User: A tyrosine ends the target's chain and forms part of the binding site. The target is a BEACH-type PH domain-containing protein from Bacteroidota, and the binder is an 86-residue helical minibinder.

Target: MTVKLYPNEVVLKAGDTSQVIDNTTVDGKLIVTNQRIYFRPMSEESDRFNLEILFENILEVIFYSRGFFMTKGLNIVTRDGKSYMFPLKKRDEIGQLINKMY

Starting binder: SEEERKETEEQMRDLMEQMGFTIKNMREIGEPARELEAEVRELIKEIEKYMGDARAYEIAREKFREVRERFREVRKRVEEERRRRQ

The predicted pose of the binder on its target:
Amino acid sequence: MTVKLYPNEVVLKAGDTSQVIDNTTVDGKLIVTNQRIYFRPMSEESDRFNLEILFENILEVIFYSRGFFMTKGLNIVTRDGKSYMFPLKKRDEIGQLINKMY
Amino acid sequence: SEEERKETEEQMRDLMEQMGFTIKNMREIGEPARELEAEVRELIKEIEKYMGDARAYEIAREKFREVRERFREVRKRVEEERRRRQ
Repeated sequence: MTVKLYPNEVVLKAGDTSQVIDNTTVDGKLIVTNQRIYFRPMSEESDRFNLEILFENILEVIFYSRGFFMTKGLNIVTRDGKSYMFPLKKRDEIGQLINKMY
Repeated sequence: SEEERKETEEQMRDLMEQMGFTIKNMREIGEPARELEAEVRELIKEIEKYMGDARAYEIAREKFREVRERFREVRKRVEEERRRRQ
């Protein structure tokens, strides 16, 4: 997996996650750095599904548990009203870090 | 319904867990965040009192978002002051 970092950017935590795009599940990593949150698809063929969320654009982060197995995740709501659902086995660890950044 | 109540309880437990992490962050800032920490602890008490009540969940979530916005401002001020003293 390759992430192109900005100058002085350091990866702090990462976790396996996915996004549902056009009824297709795209597996990848949610990467939290000292500058941003970045979703990086696992496959090079899915590079167009990269997603960047700047900390100043976060309105709310909602911890959730969903489904029969109560899968943990983060719902990141941006100030423009968009909602990004990230199922994360490491929800608490990553969520605690994000709470410090925005 | 009973199913809706149980779903709300899970949402409330997730919210309280998030609140606990936020309290920890507020403690790292120290005294400038102490009143905000107290507000979050009161929200936790309200959630526990009304566990399963969807209206109580929504009120607590909205109030927590407002407290978080004020905490963000306090944290920025404290971090700016610490940088200036370097």

How do the two meet?

Reply: Binder helix 1 lies across the target strand carrying F63, Y64 and S65, while helix 3 runs past the target's E60 and that terminal tyrosine, Y102. Every structure and change in binding described here is predicted, not measured. Each mutant is compared with the parent sequence, meaning the best design up to that point.

User: What does R68->V do in binder helix 3?

Reply: It comes out far ahead in the prediction and becomes the parent sequence. The arginine hydrogen-bonds to the backbone of target N99 and Y102 and rests against Y102. Valine keeps only the packing, while binder R72 gains a hydrogen bond to the backbone of target I58. A compact nonpolar side chain may suit the tyrosine and leave R72 room to settle.

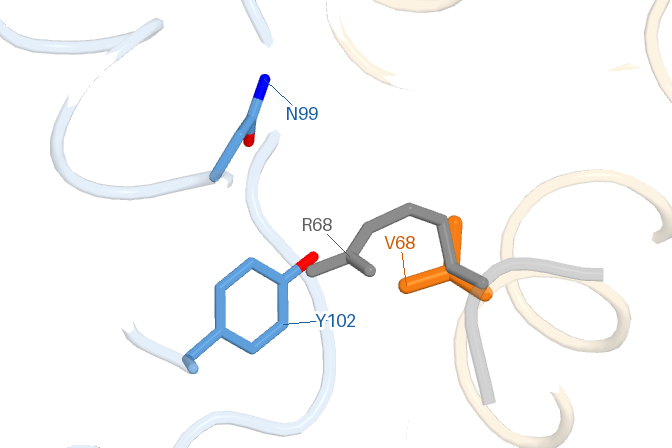
R68->V beside target N99 and Y102, with the old side chain gray, the new one orange and target residues blue. In every panel, a dashed line is a polar contact in that particular model; the text counts only contacts that most of the models share.

User: And Q18->G in helix 1?

Reply: This mutant underperforms badly in silico, so the parent sequence stands. Glutamine lies against target F63 and hydrogen-bonds to the backbone of V61 and F63, whereas glycine only grazes F63. Binder E10 also loses target M70, and binder D14 loses its F63 packing and a bond to S65. With these neighbors, removing the side chain seems to loosen this stretch of helix.

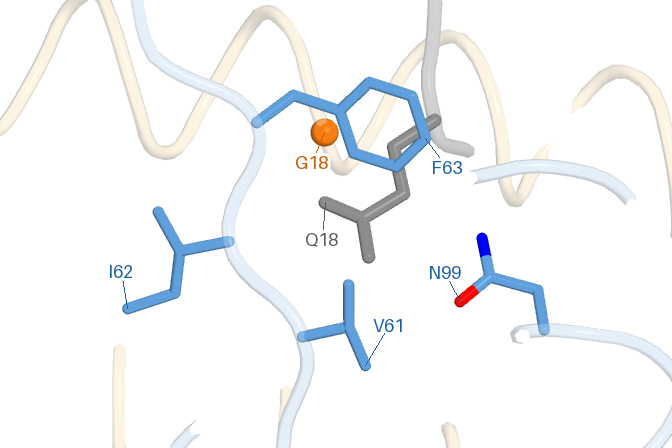
Q18->G with target V61, I62, F63 and N99.

User: How does R72->N fare in helix 3?

Reply: It is predicted to be very harmful and is not kept. The arginine hydrogen-bonds to the backbone of target F55 and I58 and leans on Y102, despite the like charge of target R79 nearby. Asparagine is probably too short to do the same, though the mutant cannot be placed reliably on the target.

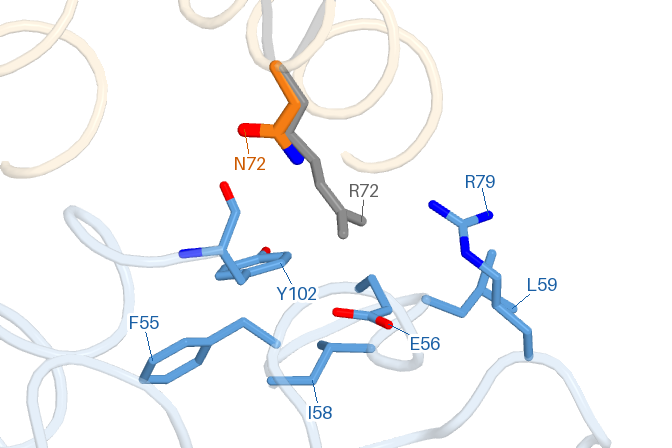
R72->N laid onto the parent sequence's pose, near target F55, I58, R79 and Y102.

User: What about E10->Q in helix 1?

Reply: The prediction is about level, and the parent sequence stays. Both side chains rest on target S65 and M70, so the charge appears dispensable. The amide adds a hydrogen bond to S65, while binder R75 loses one to the backbone of target K100.

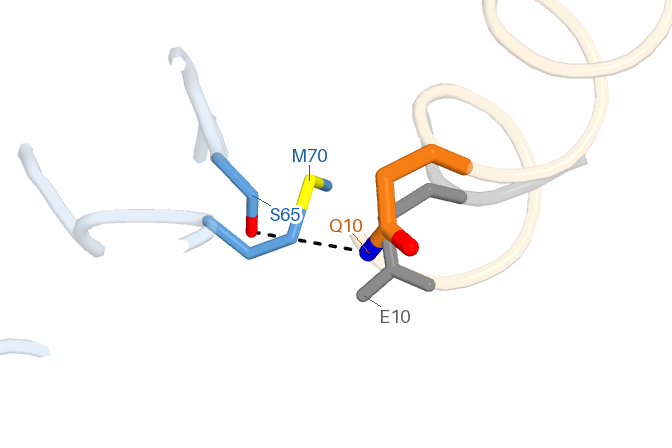
E10->Q beside target S65 and M70.

User: Suppose E10->Q comes with A60->I and E79->R in helix 3?

Reply: That combination is predicted to boost binding, and all three mutations enter the parent sequence. Binder Q10 still sits against target S65 and M70, and binder position 60 has no lasting target contact either way. The new arginine brushes target K100, where the glutamate has no steady partner, and binder R65 loses its salt bridge to target E60. These contacts do not explain the gain, though E10->Q alone is evidently not enough.

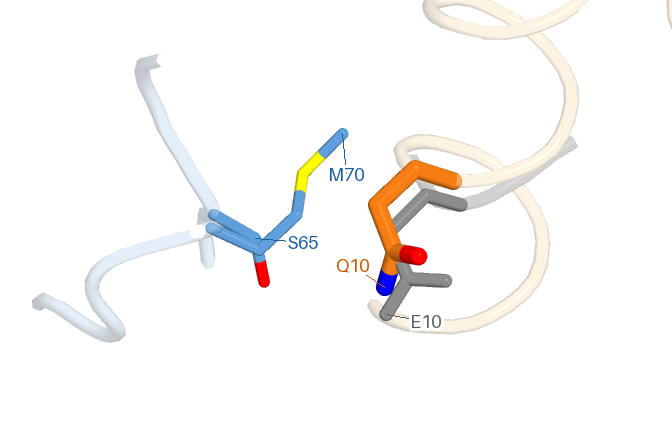
E10->Q in the triple mutant, with target S65 and M70.

User: What happens with E28->D in helix 1?

Reply: It is predicted to be harmless, but brings no gain and is left out. Glutamate forms a salt bridge with target K100, and the shorter aspartate finds no stable contact. That bridge seems to contribute little.

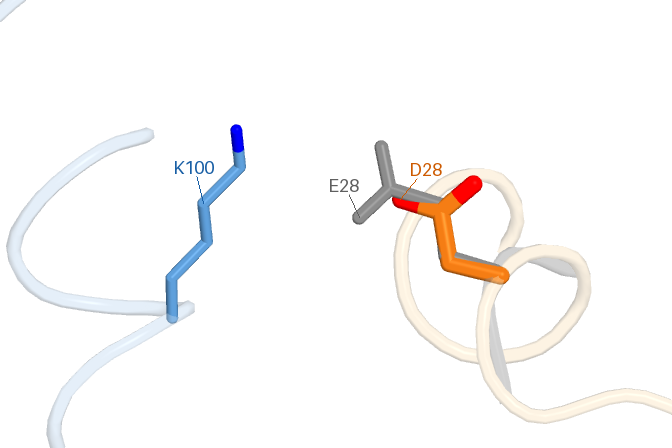
E28->D near target K100.

User: How about Q10->N, E17->H and R72->M together?

Reply: They come out far behind in the prediction and are dropped. In helix 1, N10 keeps target M70 but loses S65, and H17 trades a salt bridge with target R91 for packing and a hydrogen bond with D92. M72 still touches target Y102, but its side chain cannot donate arginine's hydrogen bonds to the backbone of F55, I58 and Y102. That loss fits the R72->N result, although the blame cannot be assigned to one mutation.

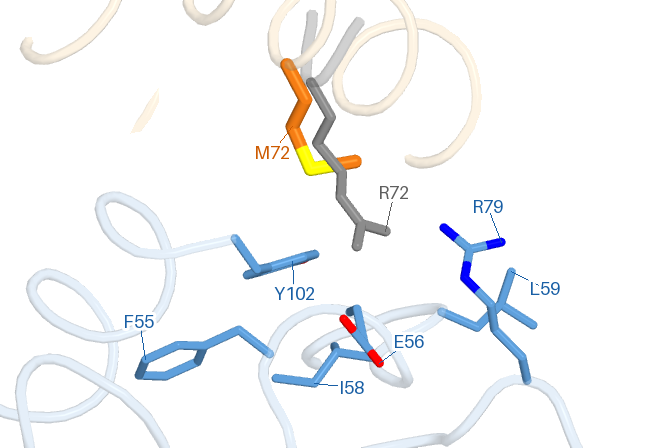
R72->M among target F55, I58, R79 and Y102.

User: And N25->W with E28->Q, both in helix 1?

Reply: The pair performs about the same in silico and is not carried forward. Tryptophan covers target N99 as well as the K100 that asparagine touches, while Q28 gives up the K100 salt bridge. Elsewhere, binder E69 loses its bridge to target R79, and binder R72 its bonds to target F55 and I58. The wider packing may offset those losses.

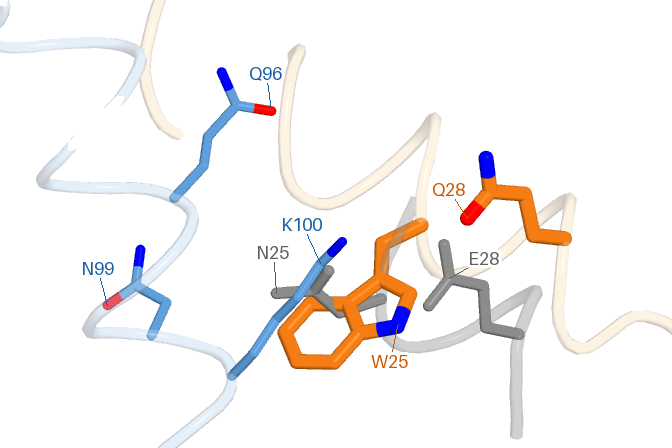
N25->W and E28->Q with target Q96, N99 and K100.

User: What does E17->V do together with Q18->G?

Reply: This mutant outperforms the parent sequence in silico and replaces it. Binder E17 bridges to target R91 but also sits near the negative D92, whereas valine is uncharged and settles against target F63. G18 gives up glutamine's bonds to the target backbone and only skims F63 and N99, and binder N25 and E28 loosen from target K100. Since Q18->G alone fares so poorly, valine plausibly compensates by covering F63 and removing a repulsion, but no mutant isolates E17->V.

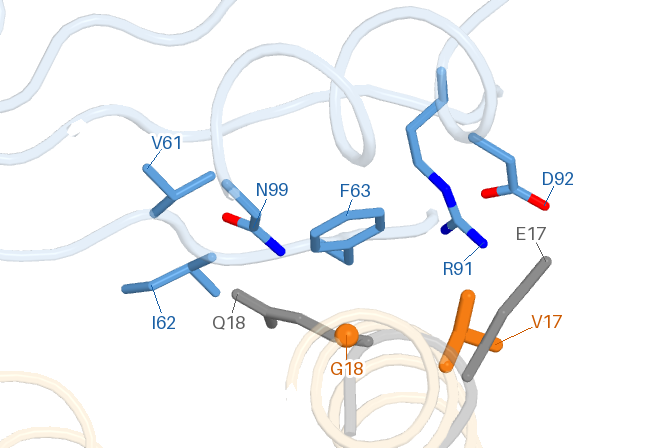
Q18->G and E17->V with target V61, F63, R91, D92 and N99.

User: What about D14->E and K24->S in helix 1?

Reply: They are predicted to diminish binding, so neither is kept. Like aspartate, E14 lies against target F63 and Y64 and bonds to the S65 backbone. However, it loses the other S65 hydrogen bond and pairs with target R66 instead of R91. S24 loses lysine's faint contact with target Q96, and binder Q10 comes away from target S65 and M70. The longer acid may fit this spot less well, though the two mutations are not separated.

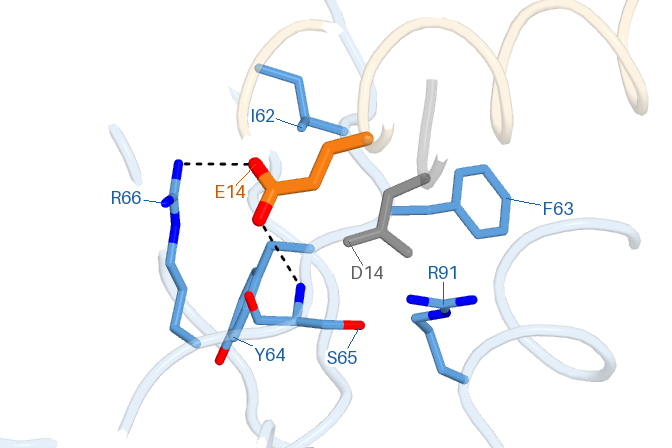
D14->E with target F63, Y64, S65, R66 and R91.

User: How do Q10->E, F21->E and R72->K fare?

Reply: They fall far behind in the prediction and are set aside. No trustworthy pose emerges, so only the old contacts offer clues. Binder Q10 meets target S65 and M70, and F21, in helix 1, nestles among target F63, D92 and Q96. Glutamate at 21 would replace an aromatic ring with a negative charge beside D92, and lysine at 72 would probably struggle to match arginine's spread of backbone bonds. Either could account for the drop.

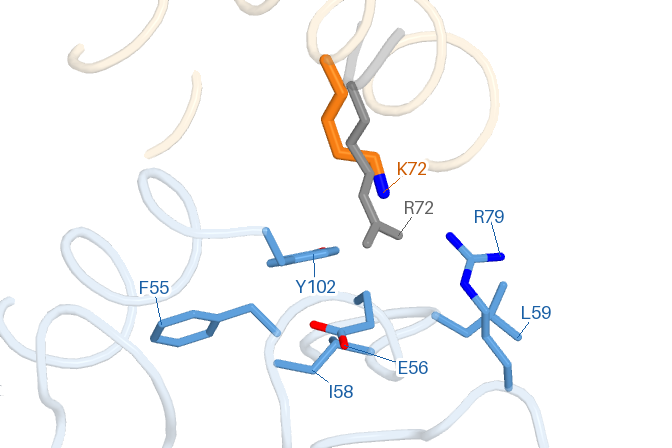
R72->K near target F55, I58, R79 and Y102.

User: And D14->N with R75->T?

Reply: The pair is predicted to be severely harmful, and the parent sequence is unchanged. The mutant's placement is too uncertain to read contacts from. Asparagine lacks the charge behind binder D14's salt bridge with target R91, and threonine in helix 3 is probably too short for R75's hydrogen bonds to the backbone of target N99 and Y102. Both could contribute.

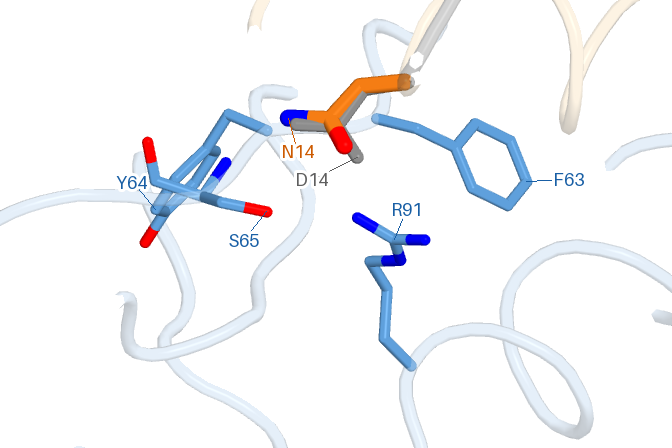
D14->N laid onto the parent sequence's pose, with target F63, Y64, S65 and R91.

User: What comes of K24->Y with R65->H?

Reply: This mutant underperforms in silico and is not retained. Tyrosine, like lysine, hardly reaches target Q96. In helix 3, histidine keeps arginine's contact with target L59 but loses the packing and salt bridge with E60, and binder R61 slips off target I62. A poorer hold on that strand is a plausible cause.

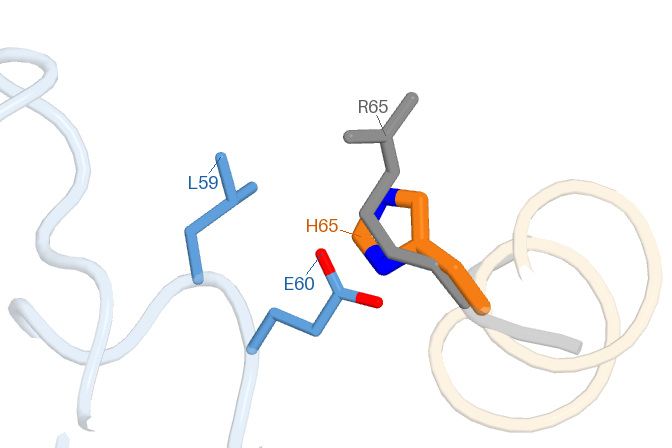
R65->H beside target L59 and E60.

User: What about D14->V, R61->S and R65->I?

Reply: Together they are predicted to diminish binding sharply, and none is kept. The complex cannot be modelled with confidence. Valine cannot supply aspartate's polar bonds to target S65 and R91, and the helix 3 mutations remove both arginines that pair with target E60. Polar anchoring is probably lost on both helices at once.

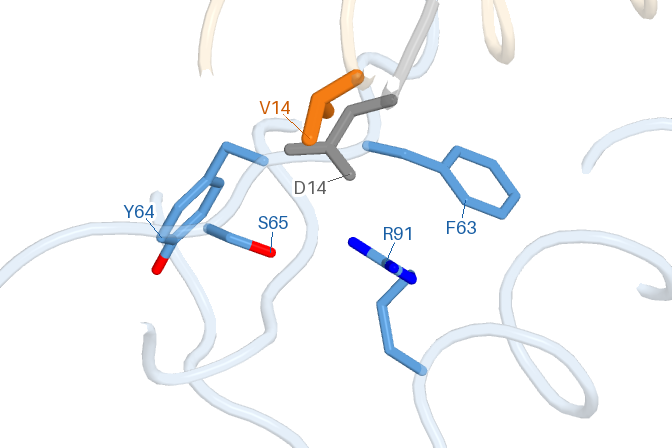
D14->V with target F63, Y64, S65 and R91.

User: And D14->S by itself?

Reply: It comes out behind by a wide margin in the prediction, so D14 stays. Serine preserves the packing against target F63 and Y64 and the bonds to S65, but the salt bridge to R91 becomes a hydrogen bond. Binder Q10 also loses target S65, and binder R72 its bond to target F55. With the other mutants at 14, this suggests that both aspartate's charge and its length matter.

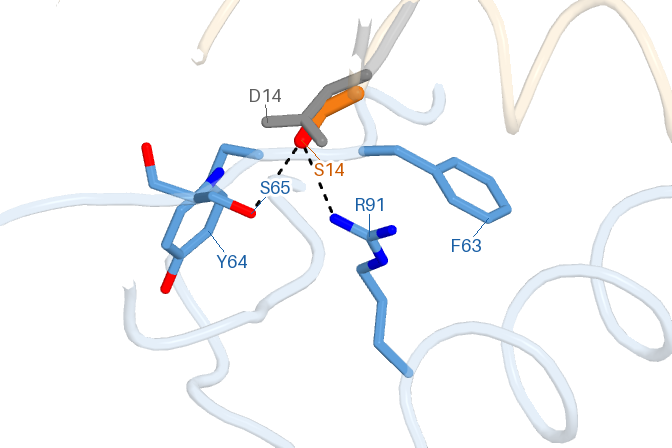
D14->S with target F63, Y64, S65 and R91.

User: How do N25->V, Y57->L and R61->M compare?

Reply: They are predicted to be harmful and are not adopted. V25 sits more firmly against target N99 and K100 than asparagine does. In helix 3, L57 loses tyrosine's light touch on target I62, while M61 keeps I62 but loses the packing and salt bridge with E60. Binder Q10 also drops its bond to target S65. The polar losses may outweigh the added packing.

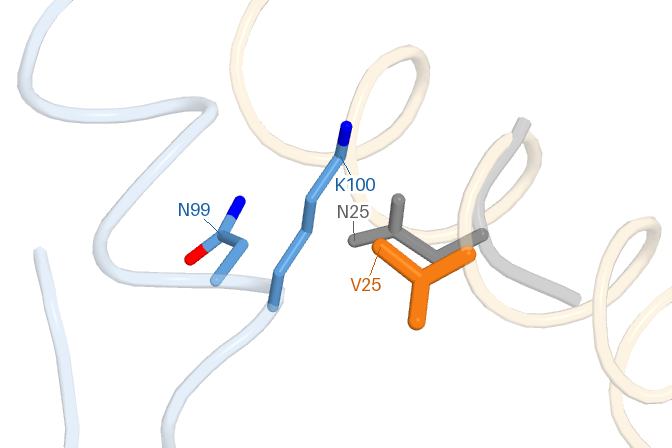
N25->V beside target N99 and K100.

User: Which design is best overall?

Reply: The one carrying E10->Q, E17->V, Q18->G, A60->I, R68->V and E79->R. It far outperforms the start in silico, and its interface is predicted with confidence.

Final binder: SEEERKETEQQMRDLMVGMGFTIKNMREIGEPARELEAEVRELIKEIEKYMGDARAYEIIREKFREVVERFREVRKRVREERRRRQ

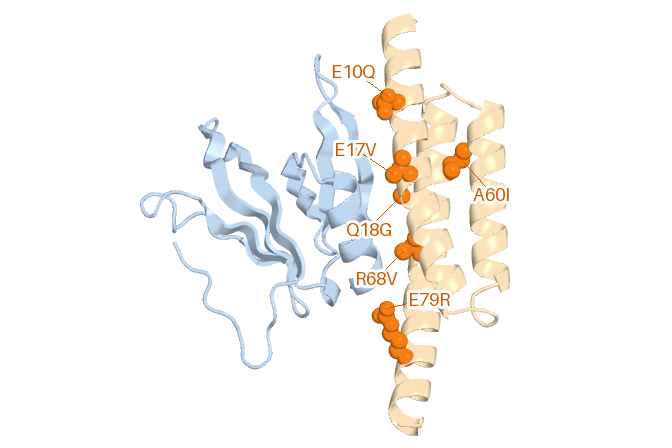
The whole final complex, with the target pale blue, the binder pale orange and side chains that differ from the start as orange spheres.

User: So what does this target want from a binder?

Reply: On helix 1, the predictions favor aspartate at 14, linking target S65 and R91, with nonpolar cover for target F63 from binder F21 and V17. Glycine at 18 is favored only in the mutant that also carries V17. Binder position 10 accepts glutamate or glutamine, and the salt bridge from 28 appears optional.

On helix 3, they favor a compact nonpolar residue at 68 against target Y102, and arginine at 72 to reach the target backbone. They also lean toward arginines at 61 and 65 beside target E60, and at 75 near the target's chain end, though that evidence, like the case for F21, comes only from combined mutations. They disfavor restoring arginine at 68, replacing it at 72, and lengthening or neutralizing the aspartate at 14.